Antibody Fv designs against a cupin domain-containing protein

The target was a cupin domain-containing protein from Candidatus Shapirobacteria.

Target sequence: MKLLHLAQIPAEGVAHQPEIKKQVLIKNGEIPQLTGFSQAVFKPGQACEEHRHPTMYEVYFLLEGEATLFISGREVKAAKNDCVVIEPGEPHRAVNNSRQDFIWIYFGVATD

Starting Fv, numbered sequentially within VH and within VL: VH: EVQLVESGGGLIQPGGSLRLSCAASGFTFSLRSMSWVRQAPGKGLEWVSVISRYGITAYADSVKGRFTISRDNSKNTLYLQMSSLRAEDTAVYYCARGKHRRFAYWGQGTMVTVSS VL: DIQMTQSPFTLSASVGDRVTITCRASQSIDGFLNWYQQKPGKAPKLLIYASSRLQSGVPSRFSGSESGTDFTLTISSLQPEDFATYYCQQSNSEPWTFGQGTKVEIK

Backbone model:
């Protein structure tokens, strides 16, 4: 059994976008097929690069604010309590086009 | 016992085509991603392509448009169709089983030589 | 594509030495880092996955660690059978790129 307190997890910057902060609650490899479990905060104007994963689902759950995602070229807006599932192979990126922070939890599930 | 056995390598002229096969046994083939990884003589490892359990593919830029990965789950077989072959495609081609984003099992490789 | 820069190119060490090989990712890979050992004429063998987890059947003298985009493979006490080439590989995003390799030579 593990109990983790988010407040005790150090925030870390994304390597090429260190201003985007994340807190890793469960690292890749700790639980079979779960490729991580994290919370991240995006300030207005912050964005991540487009990528795709043929062998992984990604799941995002909005805790606060509004995220704009681009999934297979389509714009999708997600707000508090919305859940976005990225299916294997779908190109995707996200940006905060709003005037407030957004916060989401996210994780991946390996399909192999 | 997990086994991966590659076949179909050989000598081919530039511009030619060749199909590699990888026969798999000892695991549920349909649940795993499968990849091709190559190694030119005296050089490092280069990831070539993957096919997921759902048939979703990806390719290294160096082979896009020339190579096609496929699988036949009823035959437990992975394929690599290579066309428009070039001298730089000369390598040992390994079949590798993907599980949880790593390659714990590899075949012994099949040699492809592209030469005039 | 994510580049994996491995150092050193070649490393000479004596039996019993502590050996360290480093690998740097060109961007964040969220701990999706594998280490392989390859002996001449053989297929690669997985040693470490998820940056620090030891593959079943691999001796405990092998370990992995990470700091940001820097990853380290350590052999705590080099044995004669550890003469080989070692590769890191990221498995965060396709293509799953490899480092160029580190050849470990026994003095």
């Amino acid at each position: 059994m593990k109990l983790l307190h988010l407040a005790q997890i150090p925030a870390e910057g994304v390597a090429h976008q260190p201003e985007i902060k994340k807190q890793v609650l469960i690292k890749n490899g700790e639980i079979p097929q779960l490729t991580g479990f994290s919370q991240a905060v995006f300030k207005p104007g912050q964005a991540c690069e487009e990528h795709r994963h043929p062998t992984m689902y990604e799941v995002y759950f909005l805790l606060e604010g509004e995220a704009t995602l681009f999934i297979s070229g389509r714009e999708v807006k997600a707000a508090k309590n919305d859940c976005v599932v990225i299916e294997p192979g779908e190109p995707h990126r996200a940006v905060n086009n709003s005037r407030q922070d957004f916060i989401w939890i996210y994780f991946g599930v390996a399909t192999d | 016992e997990v086994q991966l056995v590659e076949s179909g390598g050989g000598l081919i002229q530039p511009g030619g085509s060749l199909r590699l096969s990888c026969a798999a046994s000892g695991f549920t083939f349909s649940l795993r991603s499968m990849s091709w990884v190559r190694q030119a003589p005296g050089k490092g490892l280069e990831w070539v392509s993957v096919i997921s359990r759902y048939g979703i593919t990806a390719y290294a830029d160096s082979v896009k448009g020339r190579f096609t990965i496929s699988r036949d789950n009823s035959k437990n077989t992975l394929y690599l169709q290579m066309s428009s072959l070039r001298a730089e495609d000369t390598a040992v081609y390994y079949c590798a089983r993907g599980k949880h984003r790593r390659f714990a099992y590899w075949g012994q490789g099949t040699m492809v030589t592209v030469s005039s | 594509d994510i580049q994996m820069t491995q150092s050193p190119f070649t490393l000479s060490a004596s039996v019993g030495d502590r050996v360290t090989i480093t690998c740097r990712a060109s961007q964040s890979i969220d701990g999706f880092l594998n280490w392989y050992q390859q002996k001449p004429g053989k297929a690669p063998k997985l040693l470490i996955y998820a940056s620090s987890r030891l593959q079943s059947g691999v001796p405990s003298r092998f370990s992995g660690s990470e700091s940001g985009t820097d990853f380290t493979l350590t052999i705590s006490s080099l044995q004669p059978e550890d003469f080989a080439t070692y590769y890191c590989q990221q498995s965060n995003s396709e293509p799953w790129t490899f480092g160029q390799g580190t050849k470990v030579e026994i003095k």

All structures and binding effects described here are computed estimates, which only experiment could confirm.

1. VH Ser33Tyr/Ile56Val gave a far poorer predicted binder than the starting Fv, which remained the reference. VH Ser33 had hydrogen-bonded to target Asp112, and VH Ile56 had rested against target Pro54 and Pro88. The new design could not be placed reliably on the target. Tyrosine may have crowded a site suited to serine, or valine may have covered the prolines less well.

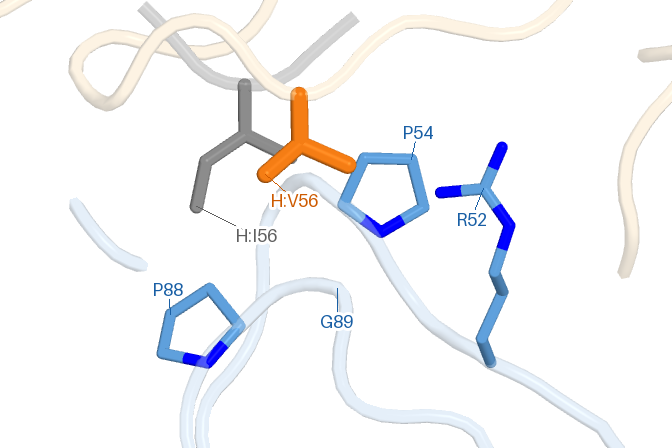
VH Ile56Val with target Arg52, Pro54, Pro88 and Gly89, showing the old side chain in gray, the new in orange and the target in blue. Throughout, dashed lines are the polar contacts of just the one model drawn; the text goes by what most predictions agree on, which may be fewer bonds.

2. With VH His100Arg and VL Arg53Tyr, the Fv was a better predicted binder and became the reference. VH Arg100 kept histidine's contact with target Gln33 and a backbone hydrogen bond to Asp112, while adding a bond to Gln33 and packing against Pro32. VL Tyr53 lost arginine's bond to the target Gly29 backbone but still lay against Gly29 and Glu30. The longer reach at VH 100 may have outweighed the lost bonds.

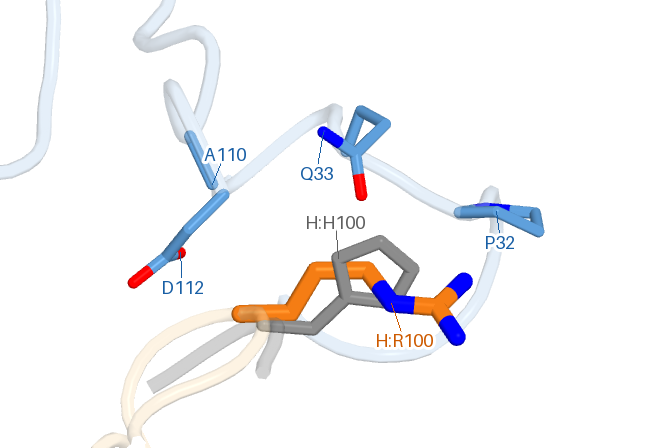
VH His100Arg with target Pro32, Gln33, Ala110 and Asp112.

3. VH Leu31Lys/Arg32Tyr produced a better predicted binder, and both replacements were kept. Before and after, VH 31 only grazed target Thr111 and Asp112, and VH 32 only grazed Asp112. The contacts therefore did not explain the gain.

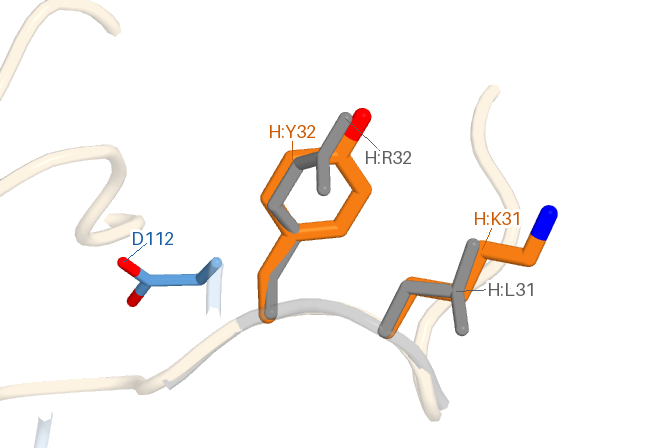
VH Leu31Lys/Arg32Tyr with target Asp112.

4. The design carrying VH Gly98Ser/Arg101Val was a far poorer predicted binder than the reference. Valine could not reproduce the hydrogen bond from VH Arg101 to target Thr55 and scarcely reached that residue. VH 98 remained marginal to target Asp112, but VH Ser33 lost its backbone bond there. A new salt bridge between VL Glu94 and target Arg52 did not compensate. Replacing a flexible glycine and introducing a short, branched side chain may have reshaped CDR-H3.

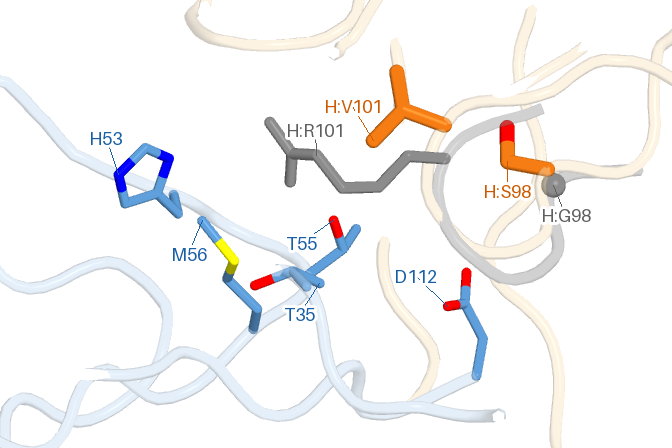
VH Gly98Ser/Arg101Val with target Thr35, His53, Thr55, Met56 and Asp112.

5. A poorer predicted binder resulted from VH Tyr54Arg with VL Phe32Glu, and the pair was dropped. VH 54 exchanged packing on target Thr111 for a hydrogen bond to Tyr57, and neighboring VH Arg53 also lost its packing on Thr111. VL Phe32 had spanned target Asn28 and Thr35, whereas glutamate reached only Asn28. The aromatic rings probably covered these surfaces better than flexible, charged side chains did.

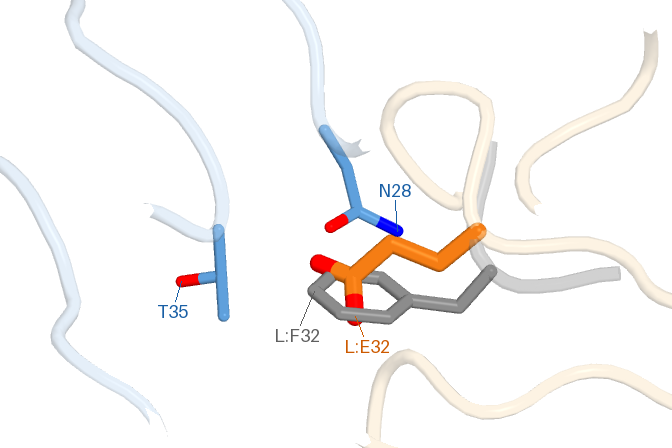
VL Phe32Glu with target Asn28 and Thr35.

6. Combining VH Ile56Ser with VL Asp30Ser made the Fv a poorer predicted binder, so the reference stood. VH Ser56 gained a hydrogen bond to target Arg52 and still touched Pro54, but no longer covered Pro88 or Gly89. At VL 30, the salt bridge to target Lys22 became a hydrogen bond from a neutral side chain. Reduced nonpolar burial and loss of the charge pair were both plausible costs.

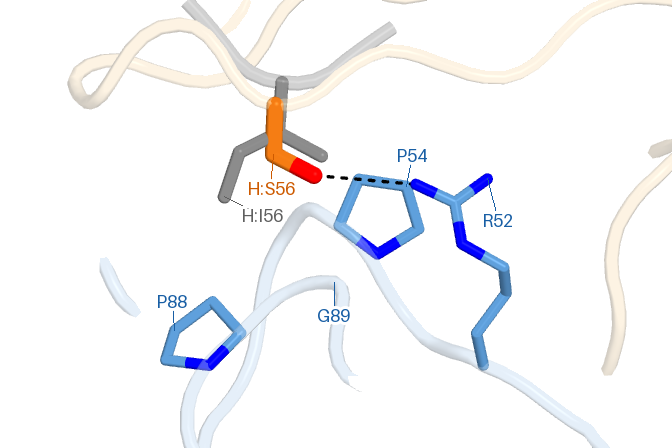
VH Ile56Ser with target Arg52, Pro54, Pro88 and Gly89.

7. VH Arg53Lys/Tyr54Ile/Arg100Gly yielded a poorer predicted binder and was set aside. VH Lys53 preserved both the packing on target Thr111 and the bond to its backbone, but VH Ile54 made no lasting contact. VH Gly100 still bonded to target Asp112 through its backbone, while arginine's contacts with Pro32, Gln33 and Ala110 disappeared. The losses pointed to VH 54 and 100 more than to the conservative replacement at VH 53.

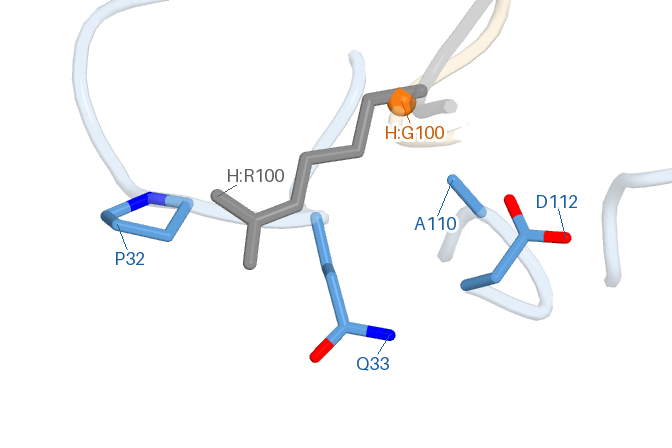
VH Arg100Gly with target Pro32, Gln33, Ala110 and Asp112.

8. VH Arg53Leu together with VL Ala50Leu was a far poorer predicted binder and was not retained. VH Leu53 still lay against target Thr111 but, having no side-chain donor, could not bond to its backbone. VH Ser33 also lost its backbone bond to target Asp112. VL Leu50 met target Asn28, as alanine had, adding bulk without a new partner. The drop suggested that the target's Thr111–Asp112 end needed polar anchoring, although crowding at VL 50 could also have contributed.

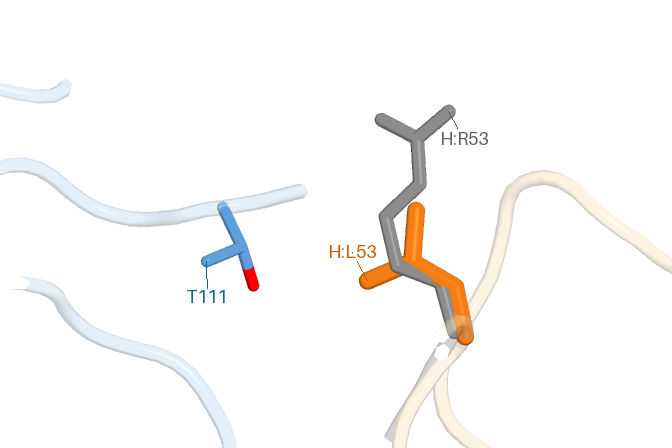
VH Arg53Leu with target Thr111.

9. The replacements VH Ile56Asp/Arg100Tyr and VL Phe32Tyr led to a far poorer predicted binder, leaving the reference unchanged. No dependable model of the complex emerged. Aspartate put a charge where isoleucine had covered target Pro54, Pro88 and Gly89, a likely penalty. However, the packing of VH Arg100 around target Gln33 and of VL Phe32 on target Asn28 and Thr35 was also at stake.

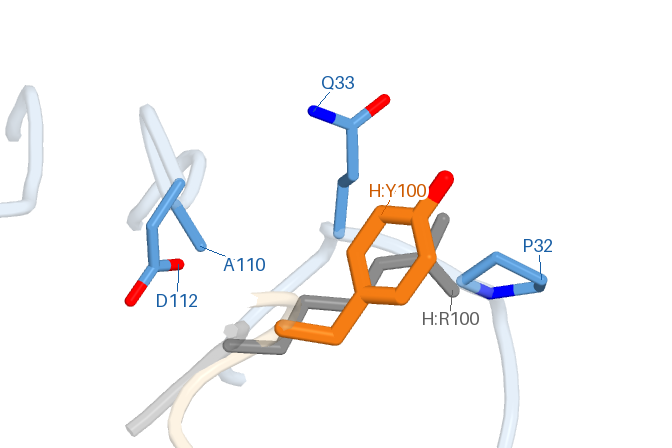
VH Arg100Tyr with target Pro32, Gln33, Ala110 and Asp112.

10. VH Lys99Ser/Arg101Leu with VL Ser52Lys was a better predicted binder and took over as the reference. Where lysine had only brushed target Asp112, VH Ser99 bonded to its backbone and packed against both Asp112 and Thr55. VH Leu101 traded arginine's bond to target Thr55 for nonpolar contact with Ala110, so that bond was evidently dispensable in this setting. VH Tyr32 now packed on target Asp112, and VH Tyr54 packed on and bonded to target Tyr57, though VH Arg100 lost some packing. VL 52 had no stable contact in either form. The smaller CDR-H3 side chains may have allowed a closer fit.

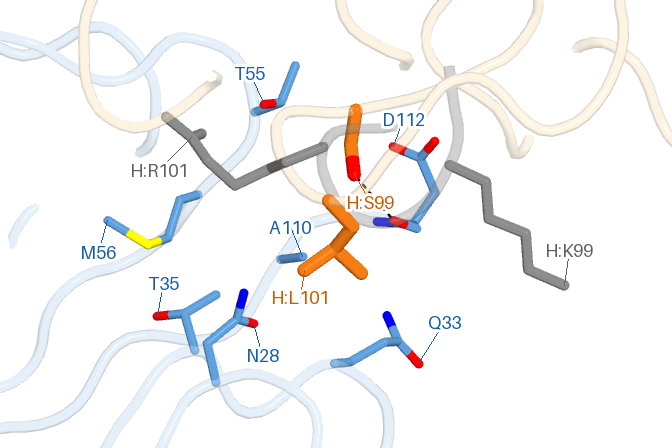
VH Lys99Ser/Arg101Leu with target Asn28, Gln33, Thr35, Thr55, Met56, Ala110 and Asp112.

11. Introducing VH Tyr32Phe and VL Phe32Arg/Glu94Pro gave a poorer predicted binder, and none of the three was kept. VL Arg32 retained phenylalanine's packing on target Asn28 and Thr35 and added hydrogen bonds to Thr35, while VL Pro94 touched target Pro54 as glutamate had. However, VH Phe32 hardly met target Asp112, and VH Ser99 lost its packing on Thr55 and Asp112. The new bonds apparently did not offset the looser fit there.

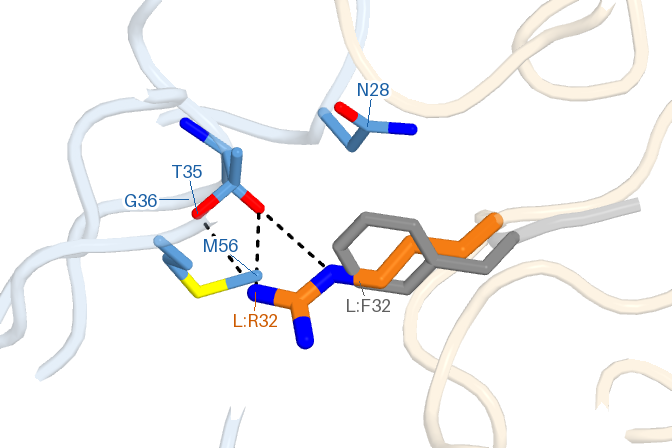
VL Phe32Arg with target Asn28, Thr35, Gly36 and Met56.

12. VH Ser33Arg/Ser52Thr/Leu101Tyr was a far poorer predicted binder, and the reference was retained. The binding arrangement could not be modelled with confidence. VH Ser33 had bonded to target Asp112, VH Ser52 had skimmed target Pro54 and Thr55, and VH Leu101 had packed on target Ala110. Every replacement added bulk, making crowding a reasonable inference. As in design 1, a large residue at VH 33 accompanied the loss of a defined complex.

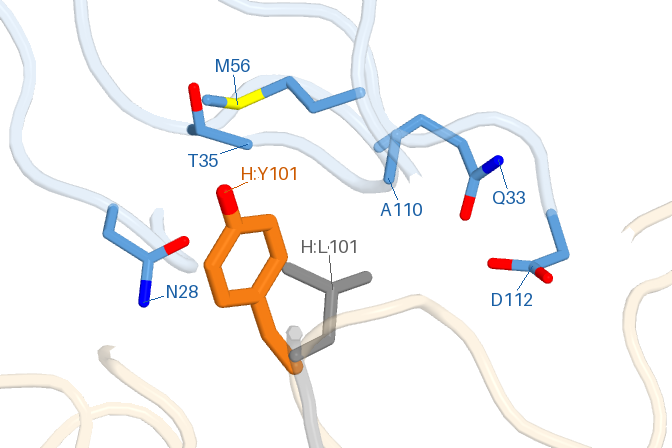
VH Leu101Tyr with target Asn28, Gln33, Thr35, Met56, Ala110 and Asp112.

13. With VH Ser99Lys and VL Gly31Ser/Tyr53Arg, the design was a poorer predicted binder and was discarded. VL Ser31 gained a backbone bond to target Asn28, and VL Arg53 recovered its bond to the target Gly29 backbone. VH Lys99, however, gave up serine's close contacts with target Thr55 and Asp112. The VH Tyr32 packing on Asp112 and the VH Tyr54 bond to target Tyr57 vanished too. This partial reversal of design 10 supported a preference for serine at VH 99 without isolating it.

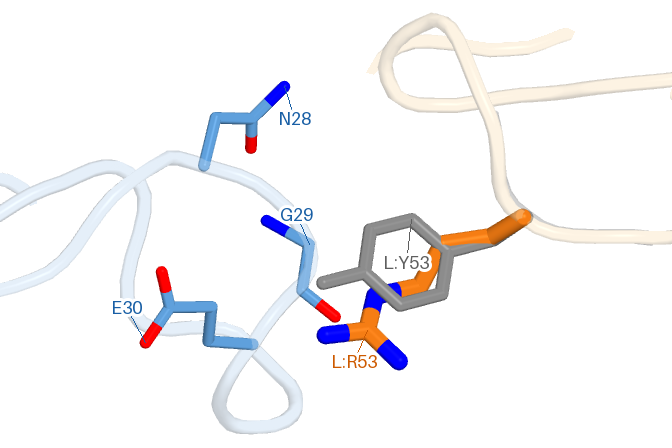
VL Tyr53Arg with target Asn28, Gly29 and Glu30.

14. A far poorer predicted binder came from VH Gly98Tyr/Ser99His, which was not carried forward. VH Tyr98 reached target Thr55, while VH His99 kept serine's packing and backbone-directed bond at Asp112 but lost Thr55. VH Tyr32 no longer packed on target Asp112, nor VH Tyr54 on target Tyr57. Together with design 4, this suggested that CDR-H3 accommodated a side chain at position 98 poorly, whether small or large.

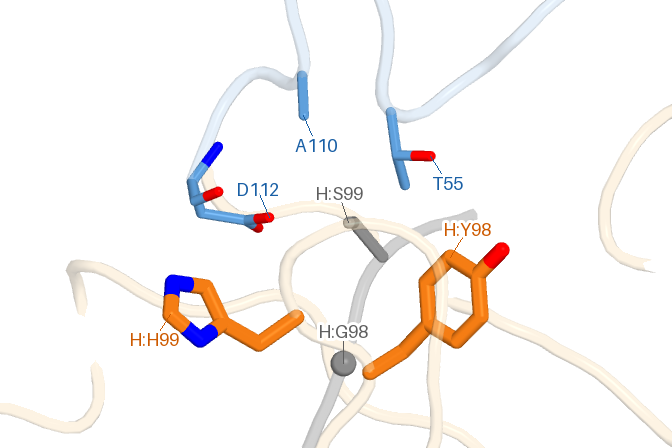
VH Gly98Tyr/Ser99His with target Thr55, Ala110 and Asp112.

15. VL Gly31Ser/Pro95Val made a better predicted binder, which became the reference. Glycine had scarcely contacted target Asn28, whereas VL Ser31 formed the backbone bond seen in design 13, this time with VH Ser99 and VL Tyr53 in place. VL 95 had no persistent target contact before or after, but adjacent VL Glu94 shifted its packing from target Pro54 to Arg52. The new bond, an indirect adjustment of CDR-L3, or both could have accounted for the gain.

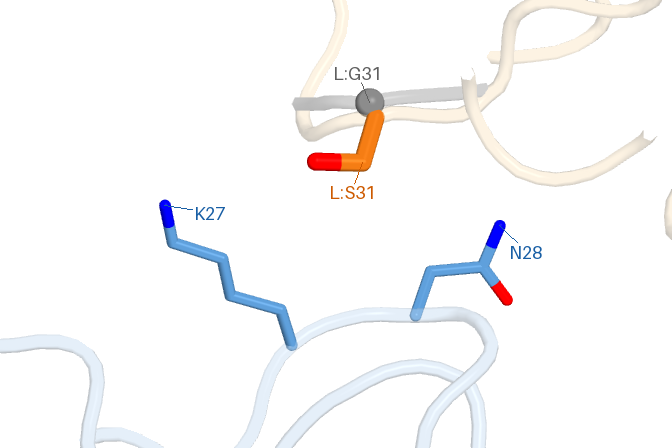
VL Gly31Ser with target Lys27 and Asn28.

16. Pairing VH Leu101Phe with VL Phe32Tyr produced a far poorer predicted binder, and neither replacement was kept. VH Phe101 retained target Ala110 and exchanged Gln33 for Thr35 and Met56. VL Tyr32 preserved its packing and added hydrogen bonds to target Thr35. Meanwhile, VH Ser99 lost its contact with target Thr55 and its bond to the Asp112 backbone, and VH Arg100 lost its packing on target His53. Two enlarged residues converging on target Thr35 may have displaced CDR-H3.

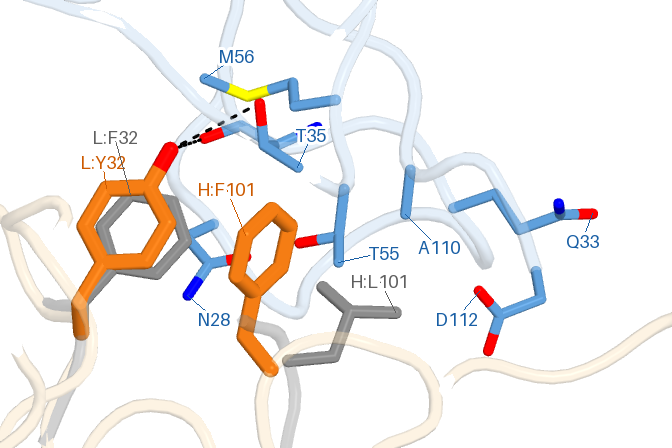
VH Leu101Phe and VL Phe32Tyr with target Asn28, Gln33, Thr35, Thr55, Met56, Ala110 and Asp112.

Design 15 was the best overall, a far better predicted binder than the starting Fv, with a confidently modelled interface. It carried VH Leu31Lys/Arg32Tyr/Lys99Ser/His100Arg/Arg101Leu and VL Gly31Ser/Ser52Lys/Arg53Tyr/Pro95Val.

Final sequence: VH: EVQLVESGGGLIQPGGSLRLSCAASGFTFSKYSMSWVRQAPGKGLEWVSVISRYGITAYADSVKGRFTISRDNSKNTLYLQMSSLRAEDTAVYYCARGSRLRFAYWGQGTMVTVSS VL: DIQMTQSPFTLSASVGDRVTITCRASQSIDSFLNWYQQKPGKAPKLLIYASKYLQSGVPSRFSGSESGTDFTLTISSLQPEDFATYYCQQSNSEVWTFGQGTKVEIK

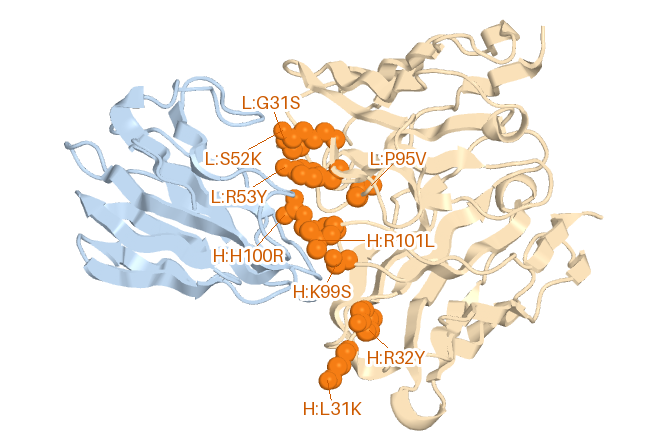
The final complex, with the target pale blue, the Fv pale orange and side chains that differ from the start as orange spheres.

Because replacements were always combined, the preferences at individual positions remained inferences. Around target Thr111 and Asp112, the predictions favored small polar serines at VH 33 and 99, a hydrogen-bond donor such as arginine at VH 53, and tyrosines at VH 32 and 54, the latter also engaging target Tyr57. Nonpolar VH Ile56 suited target Pro54, Pro88 and Gly89. In CDR-H3, they favored glycine at 98, a long arginine at 100 against target His53 and Met56, and a medium-sized leucine at 101 against target Gln33 and Ala110.

On the light chain, the predictions favored VL Phe32 across target Asn28 and Thr35, VL Ser31 and a small VL Ala50 beside Asn28, and VL Tyr53 over target Gly29. Acidic VL Asp30 and Glu94 complemented target Lys22 and Arg52, respectively. The predictions argued against bulk at VH 33 and 99, any side chain at VH 98, valine or aromatic rings at VH 101, smaller or polar residues at VH 56, and polar replacements at VL 32, even those that added hydrogen bonds.